# Fitting an antibody to the strands and loops of a cupin

How can one binder cover a greasy patch and also satisfy the polar groups around it? That is the problem at this site on a cupin from Planctomycetota, where strands expose valine, phenylalanine and leucine beside lysines and loops rich in hydrogen-bonding groups. All structures here come from a model, and the effects on binding are predicted from them, not measured.

Target sequence (possibly one domain of the protein): MLSRTIYQDDQVKAVIFGFGQGQELSEHTASKPAMLFFVKGEASVGLGDDKKDAQAGSWVHMPAGLKHSIKAKTPVVMLLTLLK

Starting antibody Fv: VH: DVQLQESGPSLVKPSQTLSLTCSVTGDSVARGMWSWIRKFPGNRLEYMGYVYNKGEPDYNPSLKSRISITRDTSKNQYYLDLNSVTTEDTATYYCANYDLEYWGQGTLVTVSA VL: DIVLTQSPATLSVTPGNSVSLSCRASQSVAFYLHWYQQKSHESPRLLIKFLDERASGIPSRFSGSGSGTDFTLSINSVETEDFGMYFCQQTATLTHTFGGGTKLEIK

Backbone model:
């Protein structure tokens, strides 16, 4: 799993993630809201007690404090936008 | 300006409950996420857990049977309770916000007979 | 748990020289890596959050870099107030963990 910051300022941080098949970002949370946008591939997304399938074009909003996780089913490219 | 300050006993006997208070000024414990961290002799830091206004508190699994983190919004304070302490719980205890931007001064708690 | 290994354990430097402190994660933590300074008898101070973002009031001589599992805190032109302990921390997984620290001391 790789990540790269592609933009940041005082209001937002944008990070591209690359996952190999089966790689995951384990359950965690953030103090600020965030959004995920899936550019390529398929993943399972944990959102609190819910689990949802994501694919290219899927967009996910995560309010502050929501525990979340991502597990790639295929190779995945995902954009994370973290608000400040 | 956000400030946090720990208070509580500096000496606790084994098998008792360690209870600490964090007093917060410049922000409200009614919002956001608020943490406890401890530093053992030998410079090892351990994240203990947090309390959150919109969800359940979350605890380090190694402590979850013994730890409780709670808050009192009317006093703008939050608390650490650690049950059944042993000498291995001797540490400096810090309160801090979730992002660890603001820390209290720390309070040394010694667990000794 | 994610283990963070900091090296070296102690780093001796003459003020004015530049140094790099290493933090290696047992698995990828993406950009969820943070750096703290702790001087004797003080609370930890946040230096760098989210890989490369300086916290408020932190001098530009401090910078963070790396990716995935290998991370570096760089201090250009070390000043006498910079001596102390430095810790990395990951928040990629809820059992947040800290590295064992690097002591920066005067040579």
């Amino acid at each position: 799993m790789l990540s790269r910051t592609i933009y940041q300022d005082d209001q937002v941080k944008a990070v591209i993630f690359g996952f190999g098949q089966g790689q995951e970002l384990s359950e965690h949370t953030a103090s600020k809201p965030a959004m995920l946008f899936f550019v390529k591939g398929e993943a399972s997304v944990g959102l609190g007690d819910d689990k949802k399938d994501a694919q290219a074009g899927s967009w996910v909003h995560m309010p502050a404090g929501l525990k979340h996780s991502i597990k790639a089913k295929t190779p995945v490219v995902m954009l994370l936008t973290l608000l400040k | 300006d956000v400030q946090l300050q720990e208070s509580g006993p500096s000496l606790v006997k084994p098998s008792q409950t360690l209870s600490l208070t964090c007093s917060v000024t410049g922000d409200s414990v009614a919002r956001g996420m608020w943490s406890w961290i401890r530093k053992f002799p030998g410079n090892r830091l351990e994240y203990m857990g947090y309390v959150y206004n919109k969800g359940e508190p979350d605890y380090n699994p190694s402590l979850k049977s013994r730890i409780s983190i709670t808050r009192d919004t009317s006093k703008n304070q939050y608390y650490l309770d650690l049950n059944s302490v042993t000498t291995e719980d001797t540490a400096t205890y810090y309160c801090a916000n979730y992002d660890l931007e603001y820390w209290g001064q720390g309070t040394l708690v010694t667990v000794s007979a | 748990d994610i283990v963070l290994t900091q090296s070296p354990a102690t780093l001796s430097v003459t003020p004015g020289n530049s140094v790099s402190l290493s933090c290696r994660a047992s698995q990828s933590v993406a950009f969820y890596l943070h750096w703290y300074q702790q001087k004797s008898h003080e609370s930890p101070r946040l230096l760098i959050k989210f890989l490369d973002e300086r916290a408020s009031g932190i001098p530009s001589r401090f910078s963070g870099s790396g990716s995935g599992t290998d991370f570096t805190l760089s201090i250009n032109s070390v000043e006498t107030e910079d001596f102390g302990m430095y810790f990395c921390q990951q928040t990629a997984t809820l059992t947040h963990t800290f590295g064992g620290g690097t002591k920066l001391e005067i040579k």

Binder residues are marked HC (heavy chain) or LC (light chain), and unmarked residues belong to the target. Numbering is sequential along each chain. Every candidate is built on the best design so far and compared with it.

## The target's loops and the neighbouring strands

What does HC Tyr98Lys do to a position whose ring rests against Thr29 and Ser31?

Result: Predicted affinity falls sharply. The model finds no reliable binding arrangement, so the new contacts are unknown. A flexible, charged chain probably substitutes poorly for a broad ring against this loop.

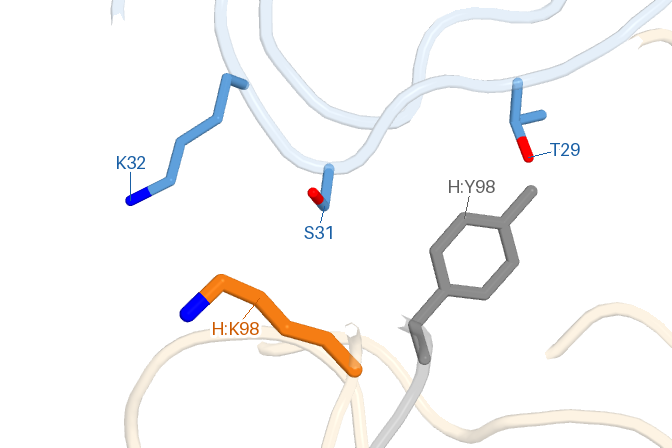
HC Tyr98Lys is shown with the old side chain gray, the new one orange, and target residues Thr29, Ser31 and Lys32 blue. Only one of the repeated predictions is pictured each time, with dashes for its possible hydrogen bonds; a bond that most other predictions lack is treated as absent in the text.

HC Tyr50 grazes Thr29 and Lys67, while LC Phe31 lies against Lys13, Val15, Phe17 and Leu80 and hydrogen-bonds through its backbone to Ser3. How does HC Tyr50Asn + LC Phe31Asp fare?

Result: This candidate is far less likely to bind, by the model, and cannot be placed with confidence. A carboxylate on the hydrophobic patch would plausibly be costly, though either swap could contribute.

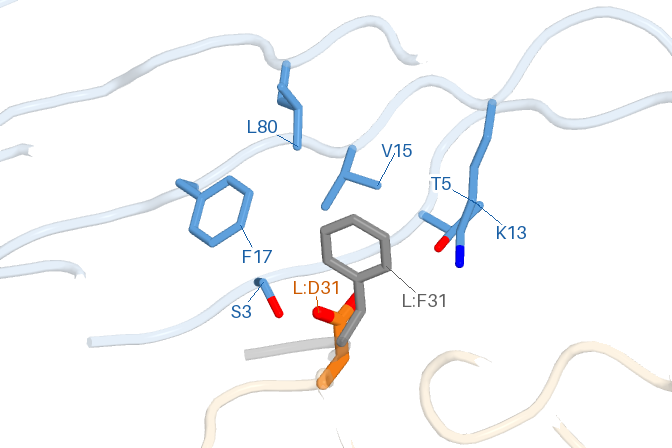
LC Phe31Asp is shown with Ser3, Thr5, Lys13, Val15, Phe17 and Leu80.

HC Asp58 touches Lys67 and forms a salt bridge with it. What follows from HC Asp58Thr?

Result: Predicted affinity rises, and the swap is carried forward. Threonine still lies against Lys67 and now hydrogen-bonds to it. A neutral hydroxyl may satisfy the lysine while shedding water more easily than a carboxylate.

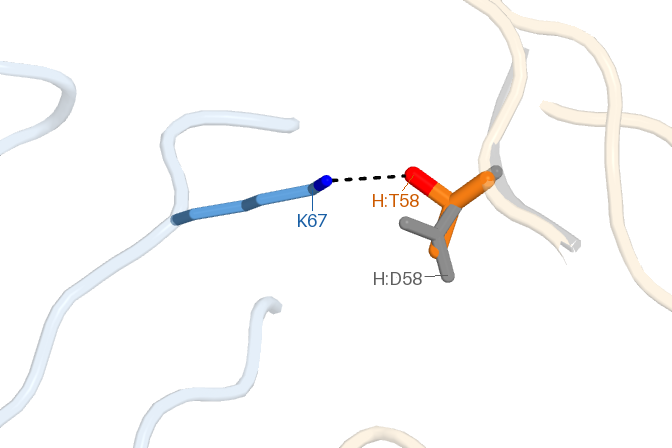
HC Asp58Thr appears beside Lys67.

## The heavy-chain loops and the charged rim

HC Ser28, in CDR-H1, has no lasting contact with the target. Does HC Ser28Leu matter?

Result: Predicted affinity stays about level, and the swap is not kept. Leucine finds no partner either, presumably because the position is too distant.

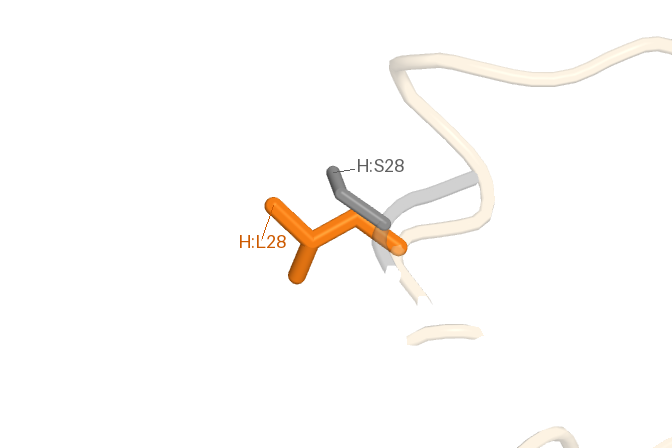
HC Ser28Leu is shown with no target residue near enough to draw.

In CDR-H2, HC Tyr52 hydrogen-bonds to the Ala64 backbone and leans on Gly65, whereas HC Glu101 in CDR-H3 has no steady partner. What comes of HC Tyr52Asn + HC Glu101Asp?

Result: The candidate is about as likely to bind, by the model, and is set aside. Neither new residue engages the target, which suggests that the tyrosine's contacts are dispensable.

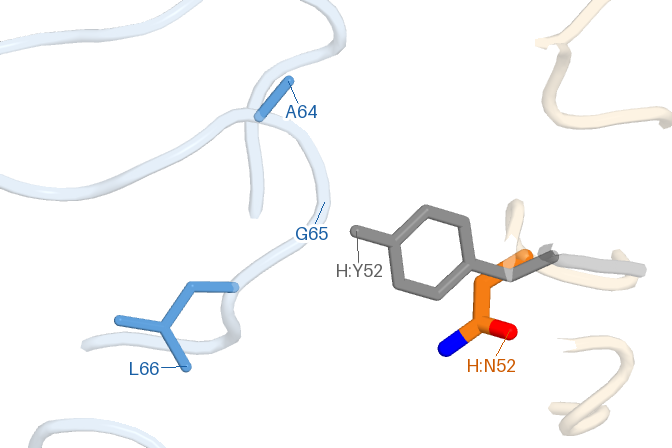
HC Tyr52Asn appears with Ala64, Gly65 and Leu66.

What about HC Tyr52Phe + LC Asp52Lys, which removes the hydroxyl near Ala64 and reverses a charge paired with Lys13?

Result: Predicted affinity hardly moves, and neither swap is retained. Phenylalanine keeps the Gly65 contact without the hydrogen bond. The new lysine has no partner, LC Phe31 loses its bond to Ser3, and LC Glu53 gains contact with Gln8. The lost salt bridge may be tolerable because LC Glu53 also pairs with Lys13.

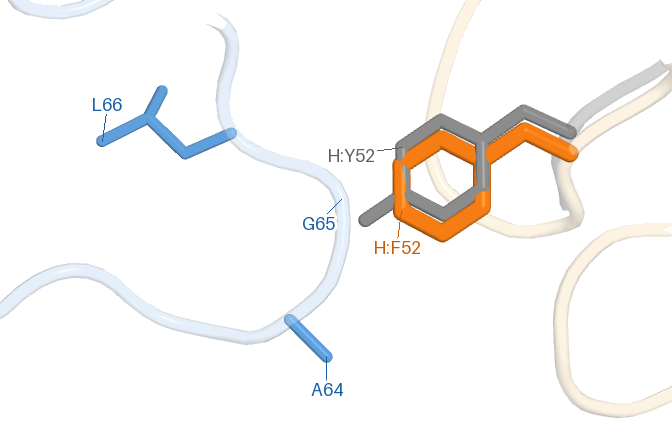
HC Tyr52Phe is drawn beside Ala64, Gly65 and Leu66.

HC Asp99, in CDR-H3, hydrogen-bonds to Ser31. How does HC Tyr52Lys + HC Asp99Ala behave, replacing both that residue and the ring beside Ala64 and Gly65?

Result: Predicted affinity falls steeply. The binder shifts, the lysine pairs with Glu27, and the alanine makes no steady contact. New hydrogen bonds form elsewhere, but HC Met33 leaves Ser31 and Gly65, and HC Thr58 loses its bond to Lys67. Since other replacements of HC Tyr52 are tolerated, suspicion falls on losing the aspartate, although the lysine could also pull the binder out of place.

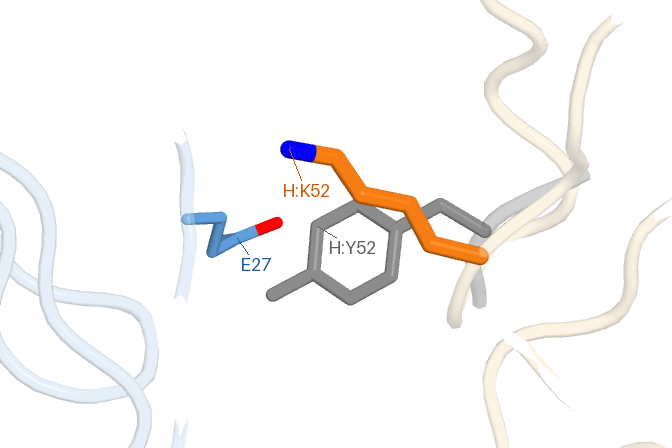
HC Tyr52Lys is shown near Glu27, with the old binder laid onto the new pose.

## The hydrophobic patch and its borders

HC Tyr98 currently rests on Thr29, and LC Phe31 spans Lys13, Val15, Phe17 and Leu80. What does HC Tyr98Ser + LC Phe31Met do?

Result: By the model, binding becomes much less likely. Serine loses Thr29, while methionine keeps Val15, Phe17 and the backbone bond to Ser3 but misses Lys13 and Leu80. The binder moves, rearranging its heavy-chain contacts. Both rings may supply surface that their replacements cannot, but their effects are not separated here.

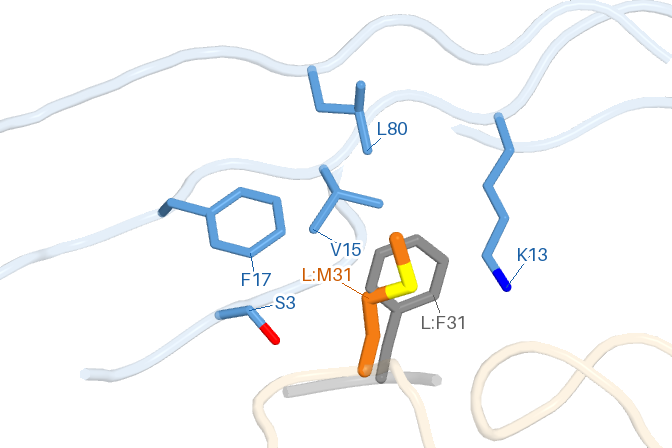
LC Phe31Met appears with Ser3, Lys13, Val15, Phe17 and Leu80.

LC Leu51 in CDR-L2 has no regular target contact, and LC Thr93 in CDR-L3 only brushes Ser26, Glu27 and His28. What is the effect of LC Leu51Glu + LC Thr93Ser?

Result: This candidate is more likely to bind, by the model, and becomes the best design so far. Glutamate has no partner, and serine brushes the same loop. Elsewhere, LC Ser28 settles against Met1 and LC Glu53 against Gln8. Contacts at the swapped positions do not explain the gain.

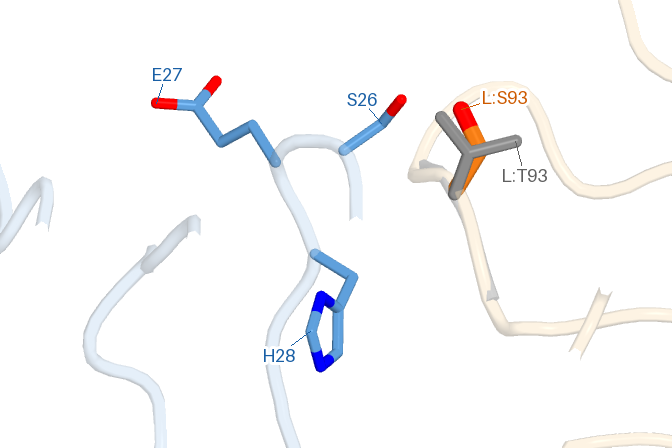
LC Thr93Ser is drawn with Ser26, Glu27 and His28.

LC Phe31 covers the patch around Val15 and Leu80, and its neighbour LC Tyr32 touches Phe17, Leu25 and His28. How does LC Phe31Gln + LC Tyr32Phe compare?

Result: There is a large fall in predicted affinity. Glutamine hydrogen-bonds to Thr5 but keeps only Val15 of the old partners, and the new phenylalanine touches only Phe17. LC Glu53 loses its salt bridge to Lys13. Hydrogen bonds appear elsewhere, yet apparently cannot make up for the thinner packing.

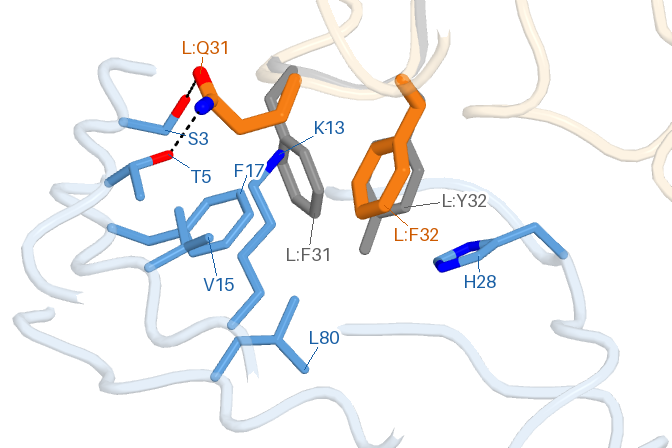
LC Phe31Gln + LC Tyr32Phe is shown with Ser3, Thr5, Lys13, Val15, Phe17, His28 and Leu80.

## CDR-H1 and CDR-H3

HC Ser28 still has no target partner. What does HC Ser28Leu do alongside the updated light chain?

Result: Predicted affinity is essentially unchanged, so serine stays. Leucine again makes no lasting contact. The recently gained packing against Met1 and Gln8 disappears, hinting that it counts for little.

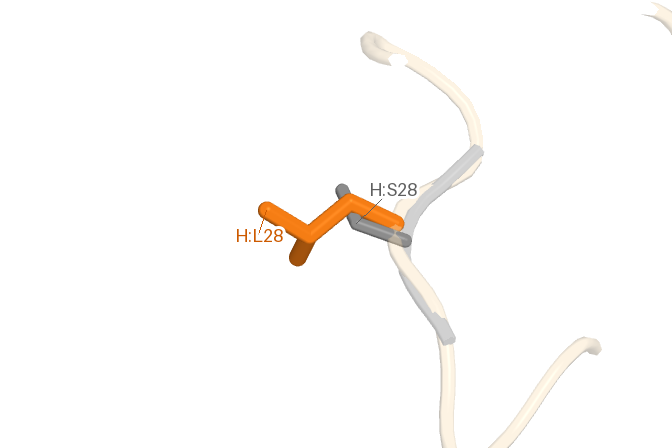
HC Ser28Leu appears with no target residue in drawing range.

What happens with HC Asp99Ser alone, at the position that hydrogen-bonds to Ser31?

Result: The candidate is far less likely to bind, by the model. Serine holds no steady contact, HC Met33 loses Ser31, HC Tyr52 loses Ala64, and packing around Lys67 is rearranged. Aspartate's reach and charge probably help seat the heavy chain, which would also fit the earlier alanine candidate.

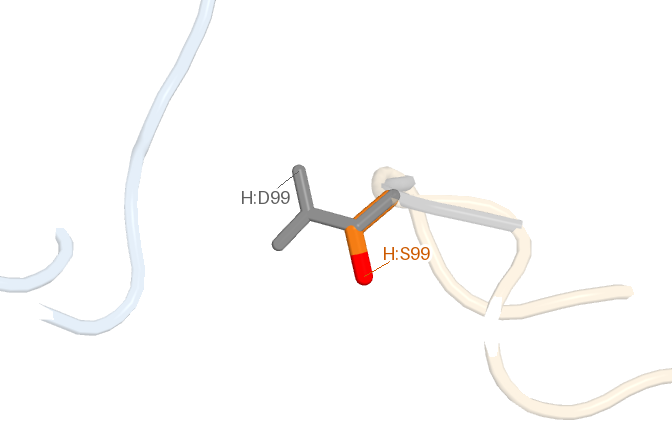
HC Asp99Ser is shown with the old binder laid onto the new pose and no target residue close enough to draw.

## The light-chain rings over the strands

HC Tyr52 contacts Ala64 and Gly65, while LC Phe50 at this stage rests on Leu82. Where does HC Tyr52Ser + LC Phe50Tyr lead?

Result: Predicted affinity rises, and both swaps are carried forward. The serine has no steady partner. LC Tyr50 keeps Leu82, lies against Lys13 and hydrogen-bonds to that lysine through its own backbone, while LC Glu53 leaves Gln8. Closer seating on the strands is a plausible reason, but neither swap is tested alone.

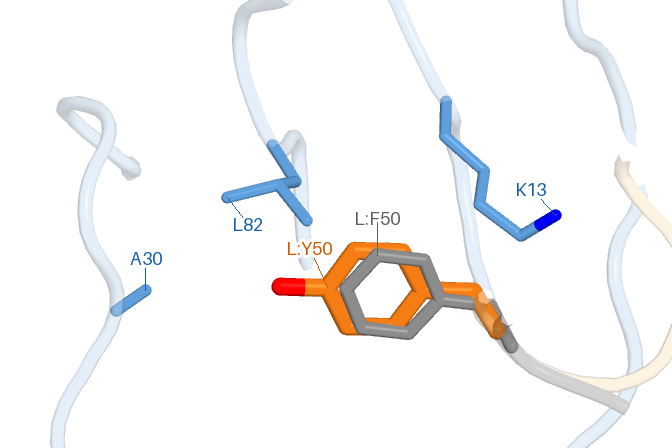
LC Phe50Tyr appears with Lys13, Ala30 and Leu82.

What does LC Phe31Trp + LC Tyr50Asn do, changing the ring over Val15, Phe17 and Leu80 together with the ring against Lys13 and Leu82?

Result: Predicted affinity falls a long way. Tryptophan keeps the old packing partners and adds Leu82, but loses the backbone bond to Ser3. Asparagine retains only its backbone bond to Lys13. The bulkier ring may displace its own backbone, the lost tyrosine packing may be costly, or both.

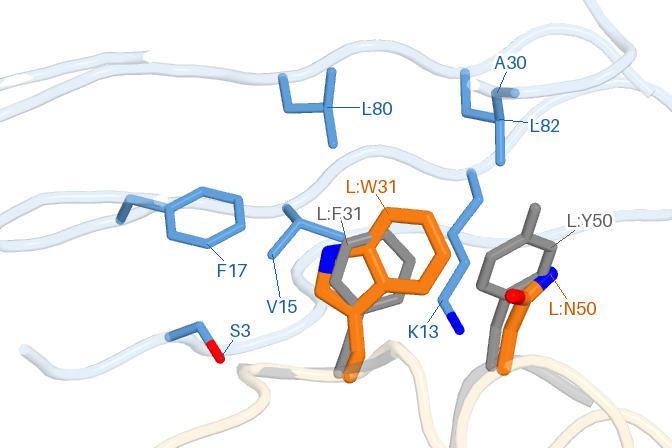
LC Phe31Trp + LC Tyr50Asn is drawn with Ser3, Lys13, Val15, Phe17, Ala30, Leu80 and Leu82.

LC Tyr32 now touches Leu25 and His28 and hydrogen-bonds to the histidine, while LC Tyr50 holds Lys13 and Leu82. How does LC Tyr32Ser + LC Tyr50Phe turn out?

Result: Binding is much less likely, by the model. Serine makes no lasting contact, and phenylalanine only skims Lys13 and Leu82. Despite new contacts with Thr29 and Gln8, the bonds to Met1 and Ser3 and the LC Asp52 salt bridge disappear. Earlier designs accommodate LC Phe50, so losing the LC Tyr32 ring may be the larger cost.

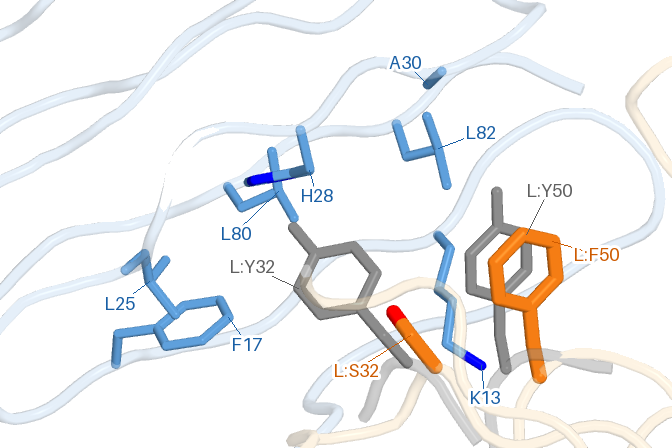
LC Tyr32Ser + LC Tyr50Phe is shown with Lys13, Phe17, Leu25, His28, Ala30, Leu80 and Leu82.

## The whole interface

The best design overall carries HC Tyr52Ser + HC Asp58Thr + LC Phe50Tyr + LC Leu51Glu + LC Thr93Ser. Its predicted affinity is far above that of the start, and its interface is modelled with confidence.

Final sequence: VH: DVQLQESGPSLVKPSQTLSLTCSVTGDSVARGMWSWIRKFPGNRLEYMGYVSNKGEPTYNPSLKSRISITRDTSKNQYYLDLNSVTTEDTATYYCANYDLEYWGQGTLVTVSA VL: DIVLTQSPATLSVTPGNSVSLSCRASQSVAFYLHWYQQKSHESPRLLIKYEDERASGIPSRFSGSGSGTDFTLSINSVETEDFGMYFCQQTASLTHTFGGGTKLEIK

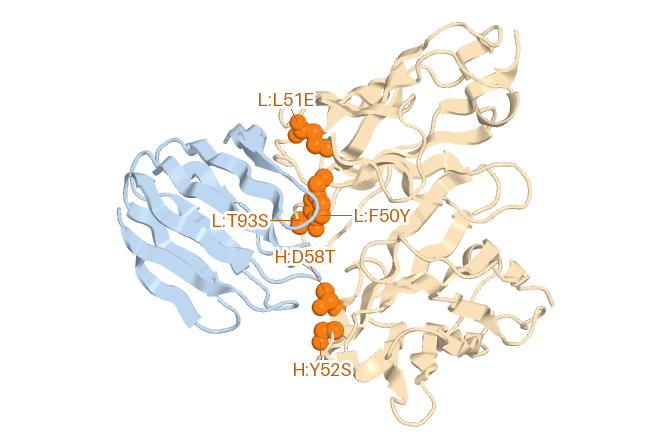
The final complex shows the target in pale blue and the binder in pale orange, with side chains that differ from the start as orange spheres.

On the strands, the predictions favor a cluster of aromatic rings: LC Phe31 over Val15, Phe17 and Leu80, LC Tyr32 against Leu25 and the adjoining His28, and LC Tyr50 along Lys13 and Leu82. That evidence comes from paired swaps. At the rim, acidic LC Asp52 and LC Glu53 meet Lys13, and the glutamate also reaches Lys84.

On the loops, they favor the HC Asp99 carboxylate at Ser31, the HC Tyr98 ring at Thr29 and the neutral hydroxyl of HC Thr58 at Lys67, each supported by a single swap. HC Met33 and LC Leu94 add packing and HC Asn53 bonds to the Ala64 backbone, though none of these is varied. HC position 28 is indifferent to leucine, and HC position 52 accepts several neutral side chains.

The predictions argue against shrinking HC Asp99, replacing the HC Tyr98 or LC Phe31 ring, or putting small polar residues at LC positions 32 and 50. Extra hydrogen bonds do not appear to repay lost aromatic packing on this target.